# An antibody Fv against a bacterial WGR domain-containing protein

The starting design is an antibody Fv that sits across the strands and neighbouring loops of a bacterial WGR domain-containing protein, mostly through its heavy chain.

Target: MLKRRFEFVSGKSYKFWEIAVSGCQVTVTFGRIGTDGQSQAKTFHNDDEAARHAAKQVAAKTKKGYAEVDCSEVATA

Starting design: VH: QVQLVQSGAEVKKPGASVKVSCKAFGYTFINYTIHWVRQAPGQGLEWVGWIYQRYGITRYAQKFQGRVTMTRDTSISTAYMELSRLRSDDTAVYYCARSGTRAGSGLNSWGQGTMVTVSS VL: DIQMTQSPSSVSASVGDRVTIACQASQYISNSLNWYQQRPGKAPQLLIYKASTLQSGVPSRFSGSGSGTDFTLTINSLQPEDFATYYCQQSYNEVTTFGGGTKLEIK

Predicted structure:
Amino acid sequence: MLKRRFEFVSGKSYKFWEIAVSGCQVTVTFGRIGTDGQSQAKTFHNDDEAARHAAKQVAAKTKKGYAEVDCSEVATA
Amino acid sequence: QVQLVQSGAEVKKPGASVKVSCKAFGYTFINYTIHWVRQAPGQGLEWVGWIYQRYGITRYAQKFQGRVTMTRDTSISTAYMELSRLRSDDTAVYYCARSGTRAGSGLNSWGQGTMVTVSS
Amino acid sequence: DIQMTQSPSSVSASVGDRVTIACQASQYISNSLNWYQQRPGKAPQLLIYKASTLQSGVPSRFSGSGSGTDFTLTINSLQPEDFATYYCQQSYNEVTTFGGGTKLEIK
């Protein structure tokens, strides 16, 4: 899986946060649910640094109350 | 294969309500938003609203606020659009369409359309 | 709401021609602009998303460009099956909107 999605739902606040790690690049996309949101990308010196950065961001978002949602796809025939 | 199959054509009188269904196949229903888009004969596409299946949250176009209700039944992977107090200018083909798997993917799967005719 | 203005409303062209269709947003929408093709009697189909990304299975003669408020769809070497109506759609806000459409007639 190349992309993980997290959602925050509290009162009237419905937000998403998506993170994708591709080699040494980490891309984050976020915004209100129902919109395209905005994306930010950062390139690291190597794959291990990118993975560690992504893990830290996931931990921080989870601590703030974002919950991971399963966005995996079954292969279509 | 992603597929959206809609309920059949409806003929209604002014003042009545109509409820169109959209059954989803080939993907995990709760992960996506279903949009409803209509097209009057000879006219362009007009967005009605969307429903995000996981939470059932909705957003409607202003002109339909108060007359449209979008719901879903996750146990049968089906979305619904109900339009009340029908009038003749509600005559249109009503489409359901699914968003893609990632933010910003557009509406990449469409139902076949449901003709709703409102005649006095 | 964000208004989407398409031009022209219709165009006649010959097979092999290059056709350009314009879409203008009433305010900044970044690259959150999608293009759809609707053949007569059929549901719309996604052609392009995020202004310039071709949907899987769409022929390479289709391309999109622009950002901000001004966007274009270009069809190179027009084919008979491209006879259709084309719509732009902004997906920047929670309230999404379509352009008025451009009818492409061949001949």

Numbering is sequential along each chain. H: and L: mark the binder's heavy and light chains, and target residues have no prefix.

CDR-H2 occupies the centre, with H:Y52, H:R54 and H:Y55 surrounding E7 while H:W50 and H:I57 lie against I33. The light chain holds R32 and D36, CDR-H1 reaches D70 and E73, and CDR-H3 meets K3 and F16. All structures and binding effects here are computed and await experimental confirmation.

Each round mutates the template, the best design so far.

## Round 1: H:Y52H and L:S91I

Set against the template, this variant is predicted to be a much weaker binder. H:Y52 normally hydrogen-bonds to E7, and L:S91 to D36. Histidine is shorter and isoleucine has no hydroxyl, so both sites may suffer, but the variant cannot be placed reliably enough to tell. The template stands.

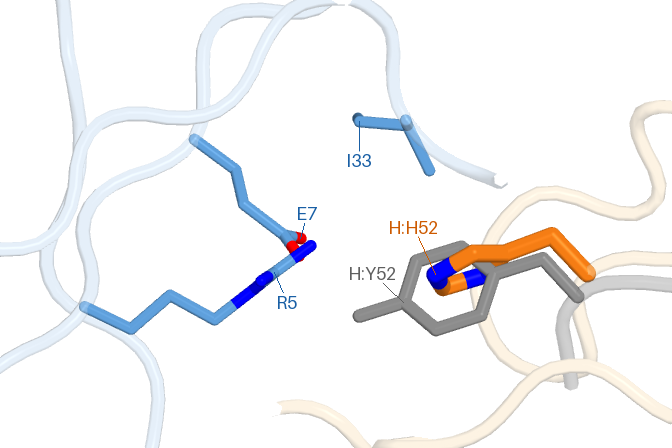
H:Y52H near R5, E7 and I33, with the old side chain gray, the new one orange and target residues blue. Only one of the repeated predictions is pictured each time, with dashes for its possible hydrogen bonds; the discussion ignores those that don't recur across predictions.

## Round 2: H:A103D and L:E94D

These mutations tighten the predicted hold, and both enter the template. H:D103 rests on F16 as alanine did, while the shorter L:D94 keeps the R32 salt bridge but stops packing against R32 and T35. H:R102 shifts from K3 to C71. Added negative charge may suit the nearby basic residues, though the contacts give no clear explanation.

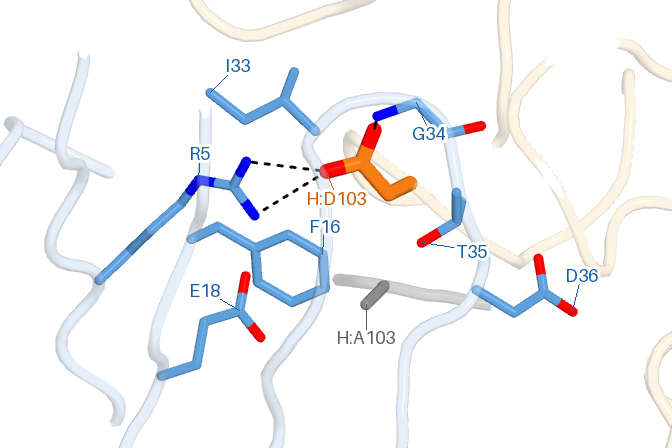
H:A103D with R5, F16, E18 and D36.

## Round 3: H:D103F and L:D94F

Predicted affinity is far lower than the template's, so both aspartates stay. H:F103 leaves F16 for the charged K3, R5 and E18, and L:F94 touches R32 without a salt bridge. Hydrophobic rings are probably poor partners for these charges.

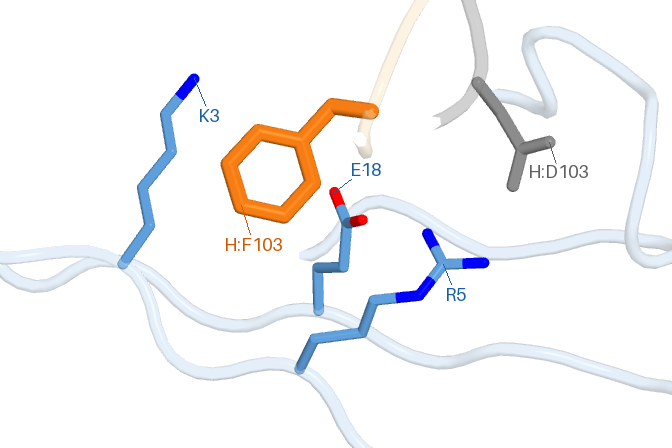
H:D103F with K3, R5 and E18, the old binder superposed on the new pose.

## Round 4: H:Y32G and L:S32T

The variant is a weaker binder in the prediction and is set aside. Glycine gives up the tyrosine's hydrogen bond and packing with E73, while L:T32 still touches D36 but no longer bonds to it. New heavy-chain hydrogen bonds to R5, D70 and S72 apparently fail to compensate.

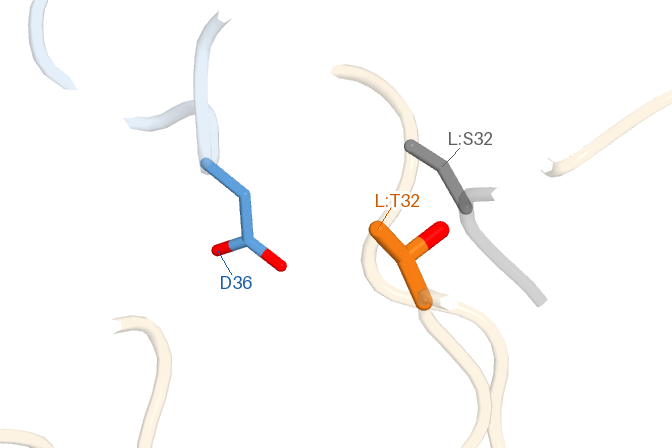
L:S32T beside D36.

## Round 5: H:D103Q and L:S91I

This pair leaves the modelled grip looser, and neither is kept. H:Q103 stays on F16 and adds a backbone hydrogen bond to D36. However, L:I91 loses the serine's bonds to D36, and L:S32 lets go too. The likely cost is a carboxylate deprived of its hydroxyl partners.

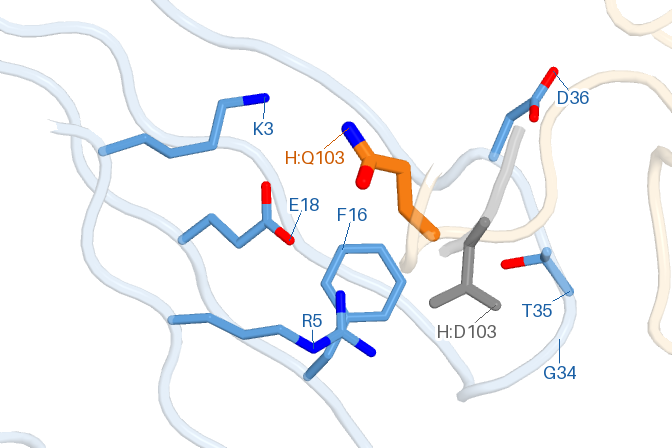
H:D103Q with F16, E18 and D36.

## Round 6: L:Y92Q and L:N93H

Computed affinity is similar, and the template is unchanged. Both positions only graze the target around T35, before and after, which may be why they tolerate these substitutions.

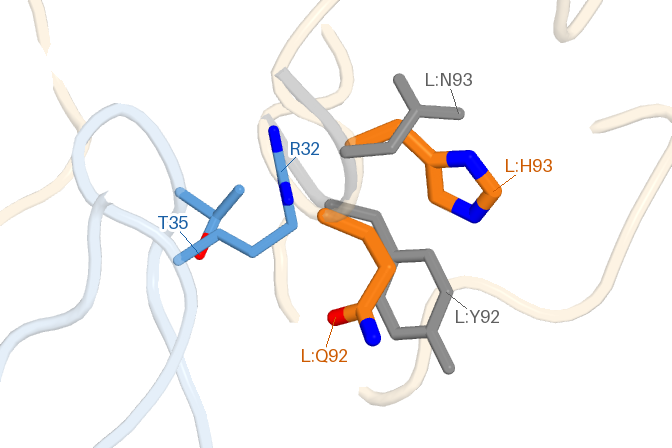
L:Y92Q and L:N93H near R32 and T35.

## Round 7: H:G26Q and H:W50S

Compared with the template, this is a weaker predicted binder and is dropped. Neither H:G26 nor H:Q26 makes a lasting contact. H:W50 covers I33 and G34, which serine does not, so the lost aromatic surface is the likelier cause.

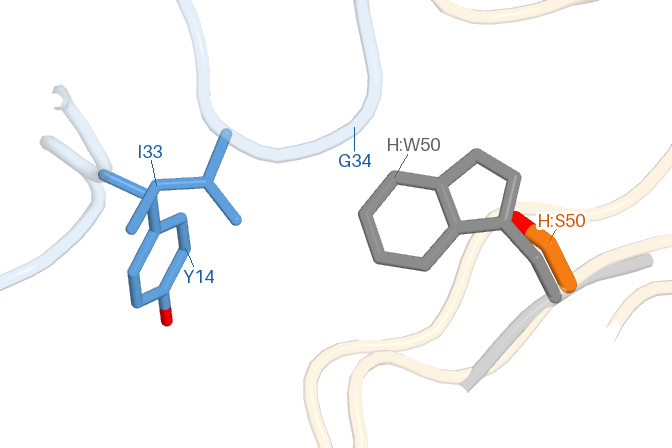
H:W50S with Y14, I33 and G34.

## Round 8: H:Y52V and L:S32H

The expected hold becomes far looser, and the template stays. H:V52 retains I33 but loses the hydrogen bond and packing with E7. L:H32 still bonds to D36, yet L:S91 loses its backbone bond there and H:W50 comes off I33. The disturbance seems to spread beyond the mutated residues.

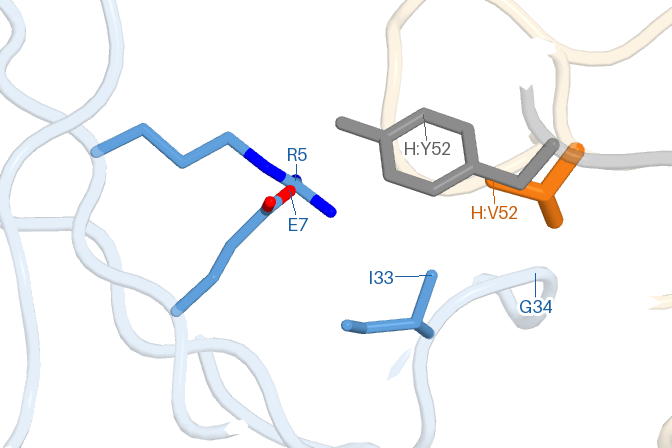
H:Y52V with R5, E7, I33 and G34.

## Round 9: H:Y55M and L:K50Y

Affinity is predicted to fall, so neither mutation carries forward. Methionine preserves the packing on E7 and V9 but cannot replace the tyrosine's hydrogen bond to E7. L:Y50 lies against D36, which lysine only brushed, and H:N31 trades the D70 backbone for those of C71 and S72. Extra packing apparently does not cover the polar loss at E7.

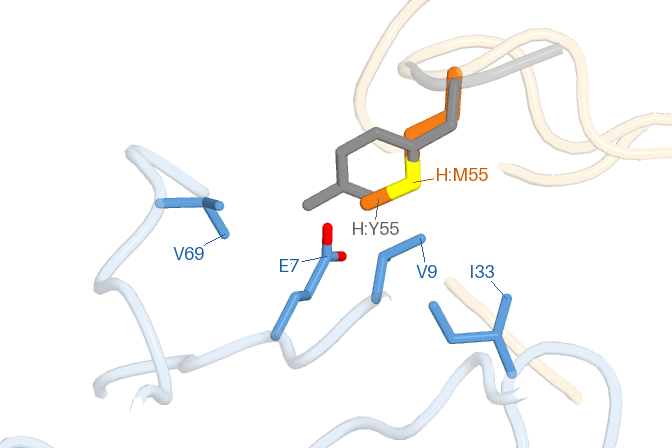
H:Y55M with E7, V9, I33 and V69.

## Round 10: H:T28R and H:R102S

This variant is predicted to be a stronger binder and becomes the template. Where threonine hardly reached the target, H:R28 forms a salt bridge with D70 and bonds through its backbone to E73. H:R102 sat near the like charges of K3 and R5, whereas serine hydrogen-bonds to E18. Both plausibly improve the charge match, although H:R54 now lies near R5 and their contributions cannot be separated.

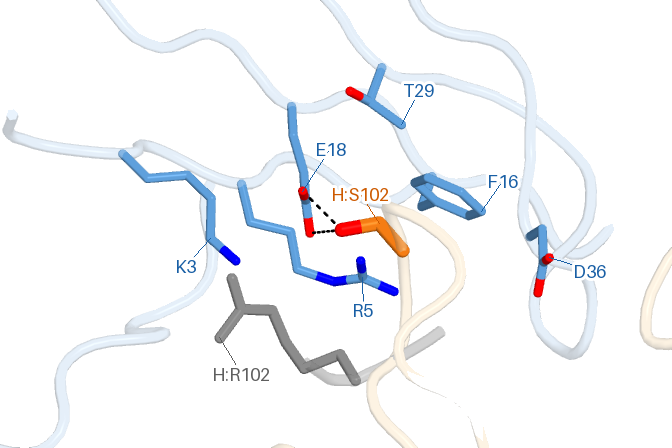
H:R102S with K3, R5 and E18, the old binder superposed on the new pose.

## Round 11: H:N31F and H:R54Y

Together these leave the computed grip much looser and are discarded. H:F31 replaces a hydrogen bond to the D70 backbone with packing on V69 and D70. H:Y54 makes no stable contact, giving up V69 and the E7 salt bridge, and H:Y55 also loses its bond to E7. Dismantling that polar network is probably costly.

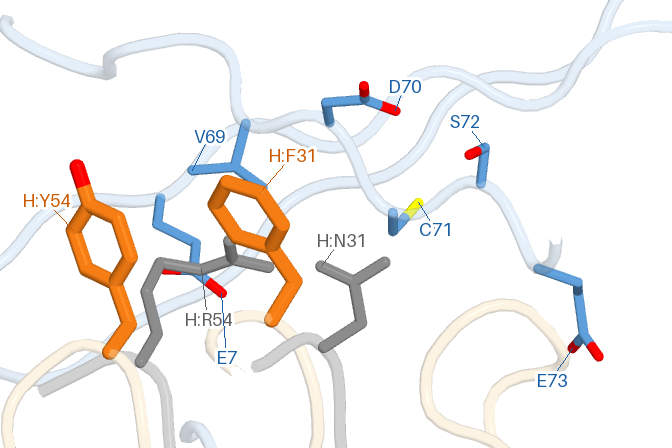
H:N31F and H:R54Y with E7, V69 and D70.

## Round 12: H:T101G and L:S32Y

Modelled affinity is far lower, and the template remains. Glycine removes only a glancing contact with E18. L:Y32 still packs against D36 but hydrogen-bonds to the G37 backbone instead. L:S91 loses its backbone bond to D36 and H:I57 leaves I33, suggesting that the large ring unsettles the fit along this loop.

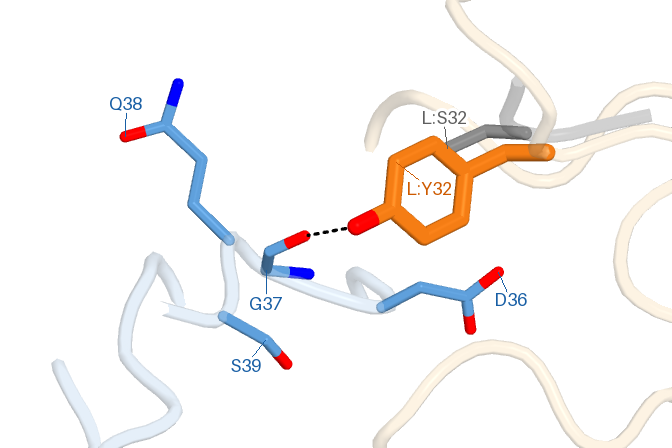
L:S32Y with D36, G37, Q38 and S39.

## Round 13: H:Y32H and H:D103P

Against the template, this is a stronger predicted binder, and both mutations are kept. Histidine preserves the hydrogen bond and packing with E73. Proline, lacking an amide hydrogen, gives up the backbone bond that H:D103 by now makes with D36 and settles against F16, E18 and T29. The H:T101 backbone gains a bond to K3 as H:S102 loses its bond to E18. Better packing and a stiffer loop may help, though histidine could also contribute.

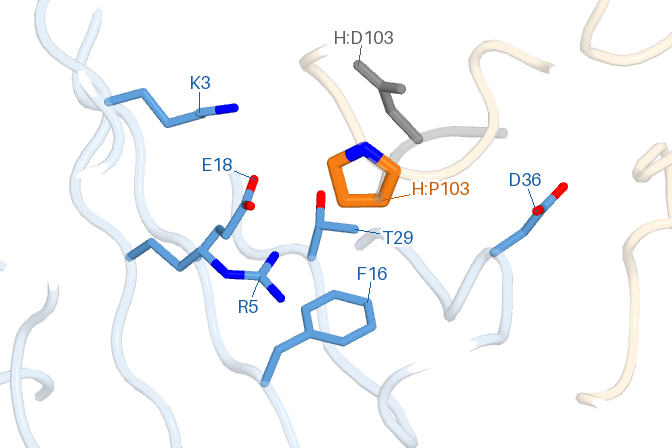
H:D103P with F16, E18, T29 and D36.

## Round 14: H:G26V and H:W50H

The predicted hold loosens greatly, so neither is retained. H:V26 loses the glycine's faint contact with V74 and T76, and H:H50 reaches G34 but no longer I33. H:R28 and H:N31 also lose contacts along C71 to E73, so both the smaller ring and a disturbed CDR-H1 may matter.

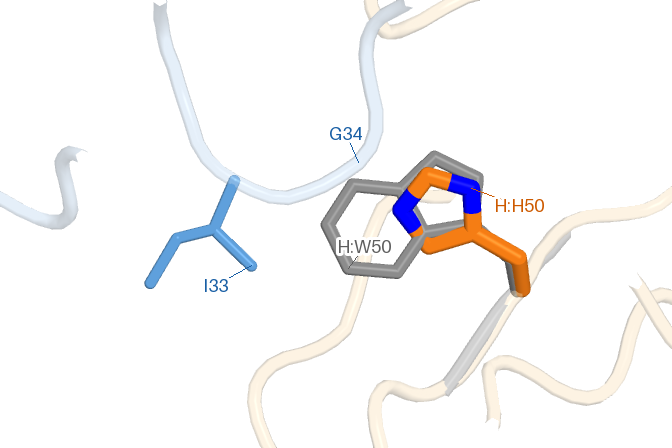
H:W50H with I33 and G34.

## Round 15: H:R54W and L:Y92T

Expected affinity is much lower, and the template stands. No dependable pose emerges, so the new contacts are unknown. L:Y92 only skims T35 and D36, whereas tryptophan cannot reproduce the salt bridge from H:R54 to E7, making that mutation the stronger suspect.

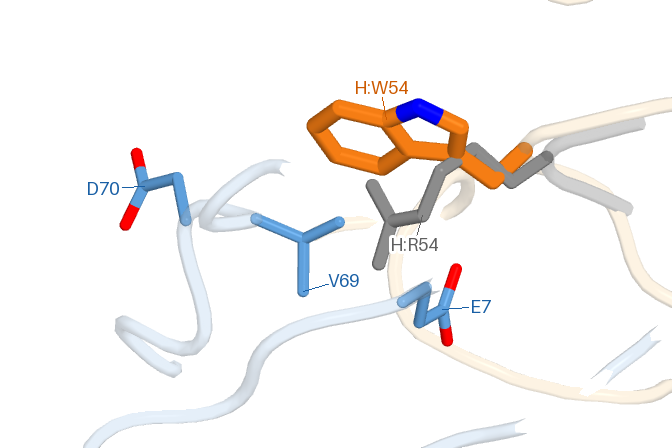
H:R54W with E7, V69 and D70.

## Round 16: H:H32K and L:D94Y

This variant is computed to be a far weaker binder and is not kept. H:K32 exchanges the hydrogen bond and packing at E73 for a salt bridge, while L:Y94 makes the opposite trade at R32 and also touches T35. H:W50 loses I33 and H:Y55 loses Y14. As in round 3, replacing the acid opposite R32 with a ring may be costly, though neither round isolates it.

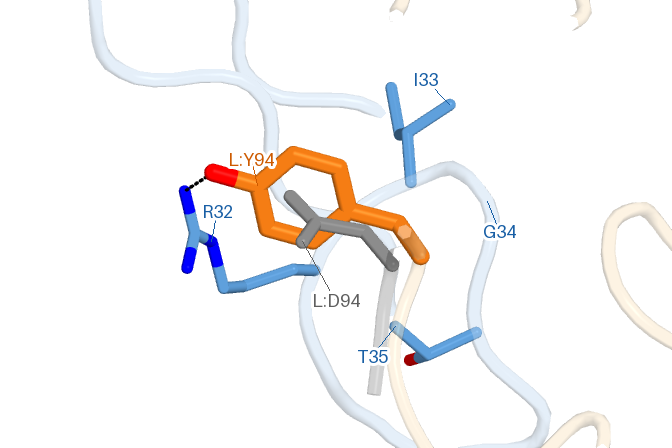
L:D94Y with R32, I33, G34 and T35.

## The final design

The best design comes from round 13 and is predicted to bind far better than the start. Its net mutations are H:T28R, H:Y32H, H:R102S, H:A103P and L:E94D.

Final design: VH: QVQLVQSGAEVKKPGASVKVSCKAFGYRFINHTIHWVRQAPGQGLEWVGWIYQRYGITRYAQKFQGRVTMTRDTSISTAYMELSRLRSDDTAVYYCARSGTSPGSGLNSWGQGTMVTVSS VL: DIQMTQSPSSVSASVGDRVTIACQASQYISNSLNWYQQRPGKAPQLLIYKASTLQSGVPSRFSGSGSGTDFTLTINSLQPEDFATYYCQQSYNDVTTFGGGTKLEIK

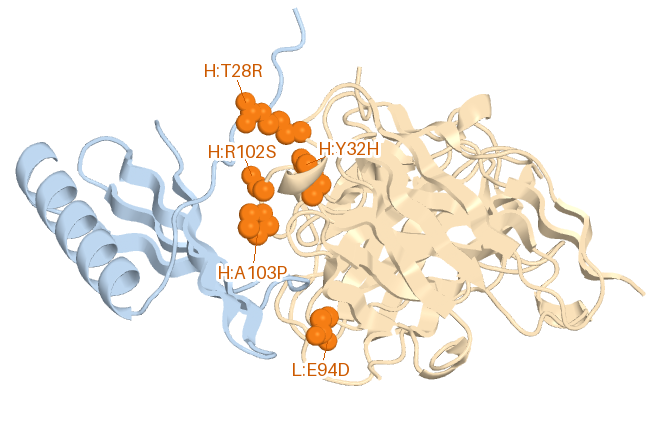
The final complex, with the target pale blue, the binder pale orange and side chains that differ from the start as orange spheres.

## What this target wants

The predictions favor an intact CDR-H2, with H:Y52 and H:Y55 donating hydrogen bonds to E7, H:R54 pairing with its charge, and the broad ring of H:W50 covering I33 and G34. On the light chain they favor small hydroxyl side chains at L:S32 and L:S91 for D36, and an acid at L:94 for R32.

Around that core, they favor arginine at H:28 for D70, hydrogen-bonding partners at H:31 and H:32, a small neutral residue at H:102 near K3 and R5, and proline at H:103 against F16. Because the mutations come in pairs, these individual preferences are inferences. The predictions argue against shrinking H:W50, enlarging the serines beside D36, or trading the polar partners of E7 and R32 for hydrophobic bulk.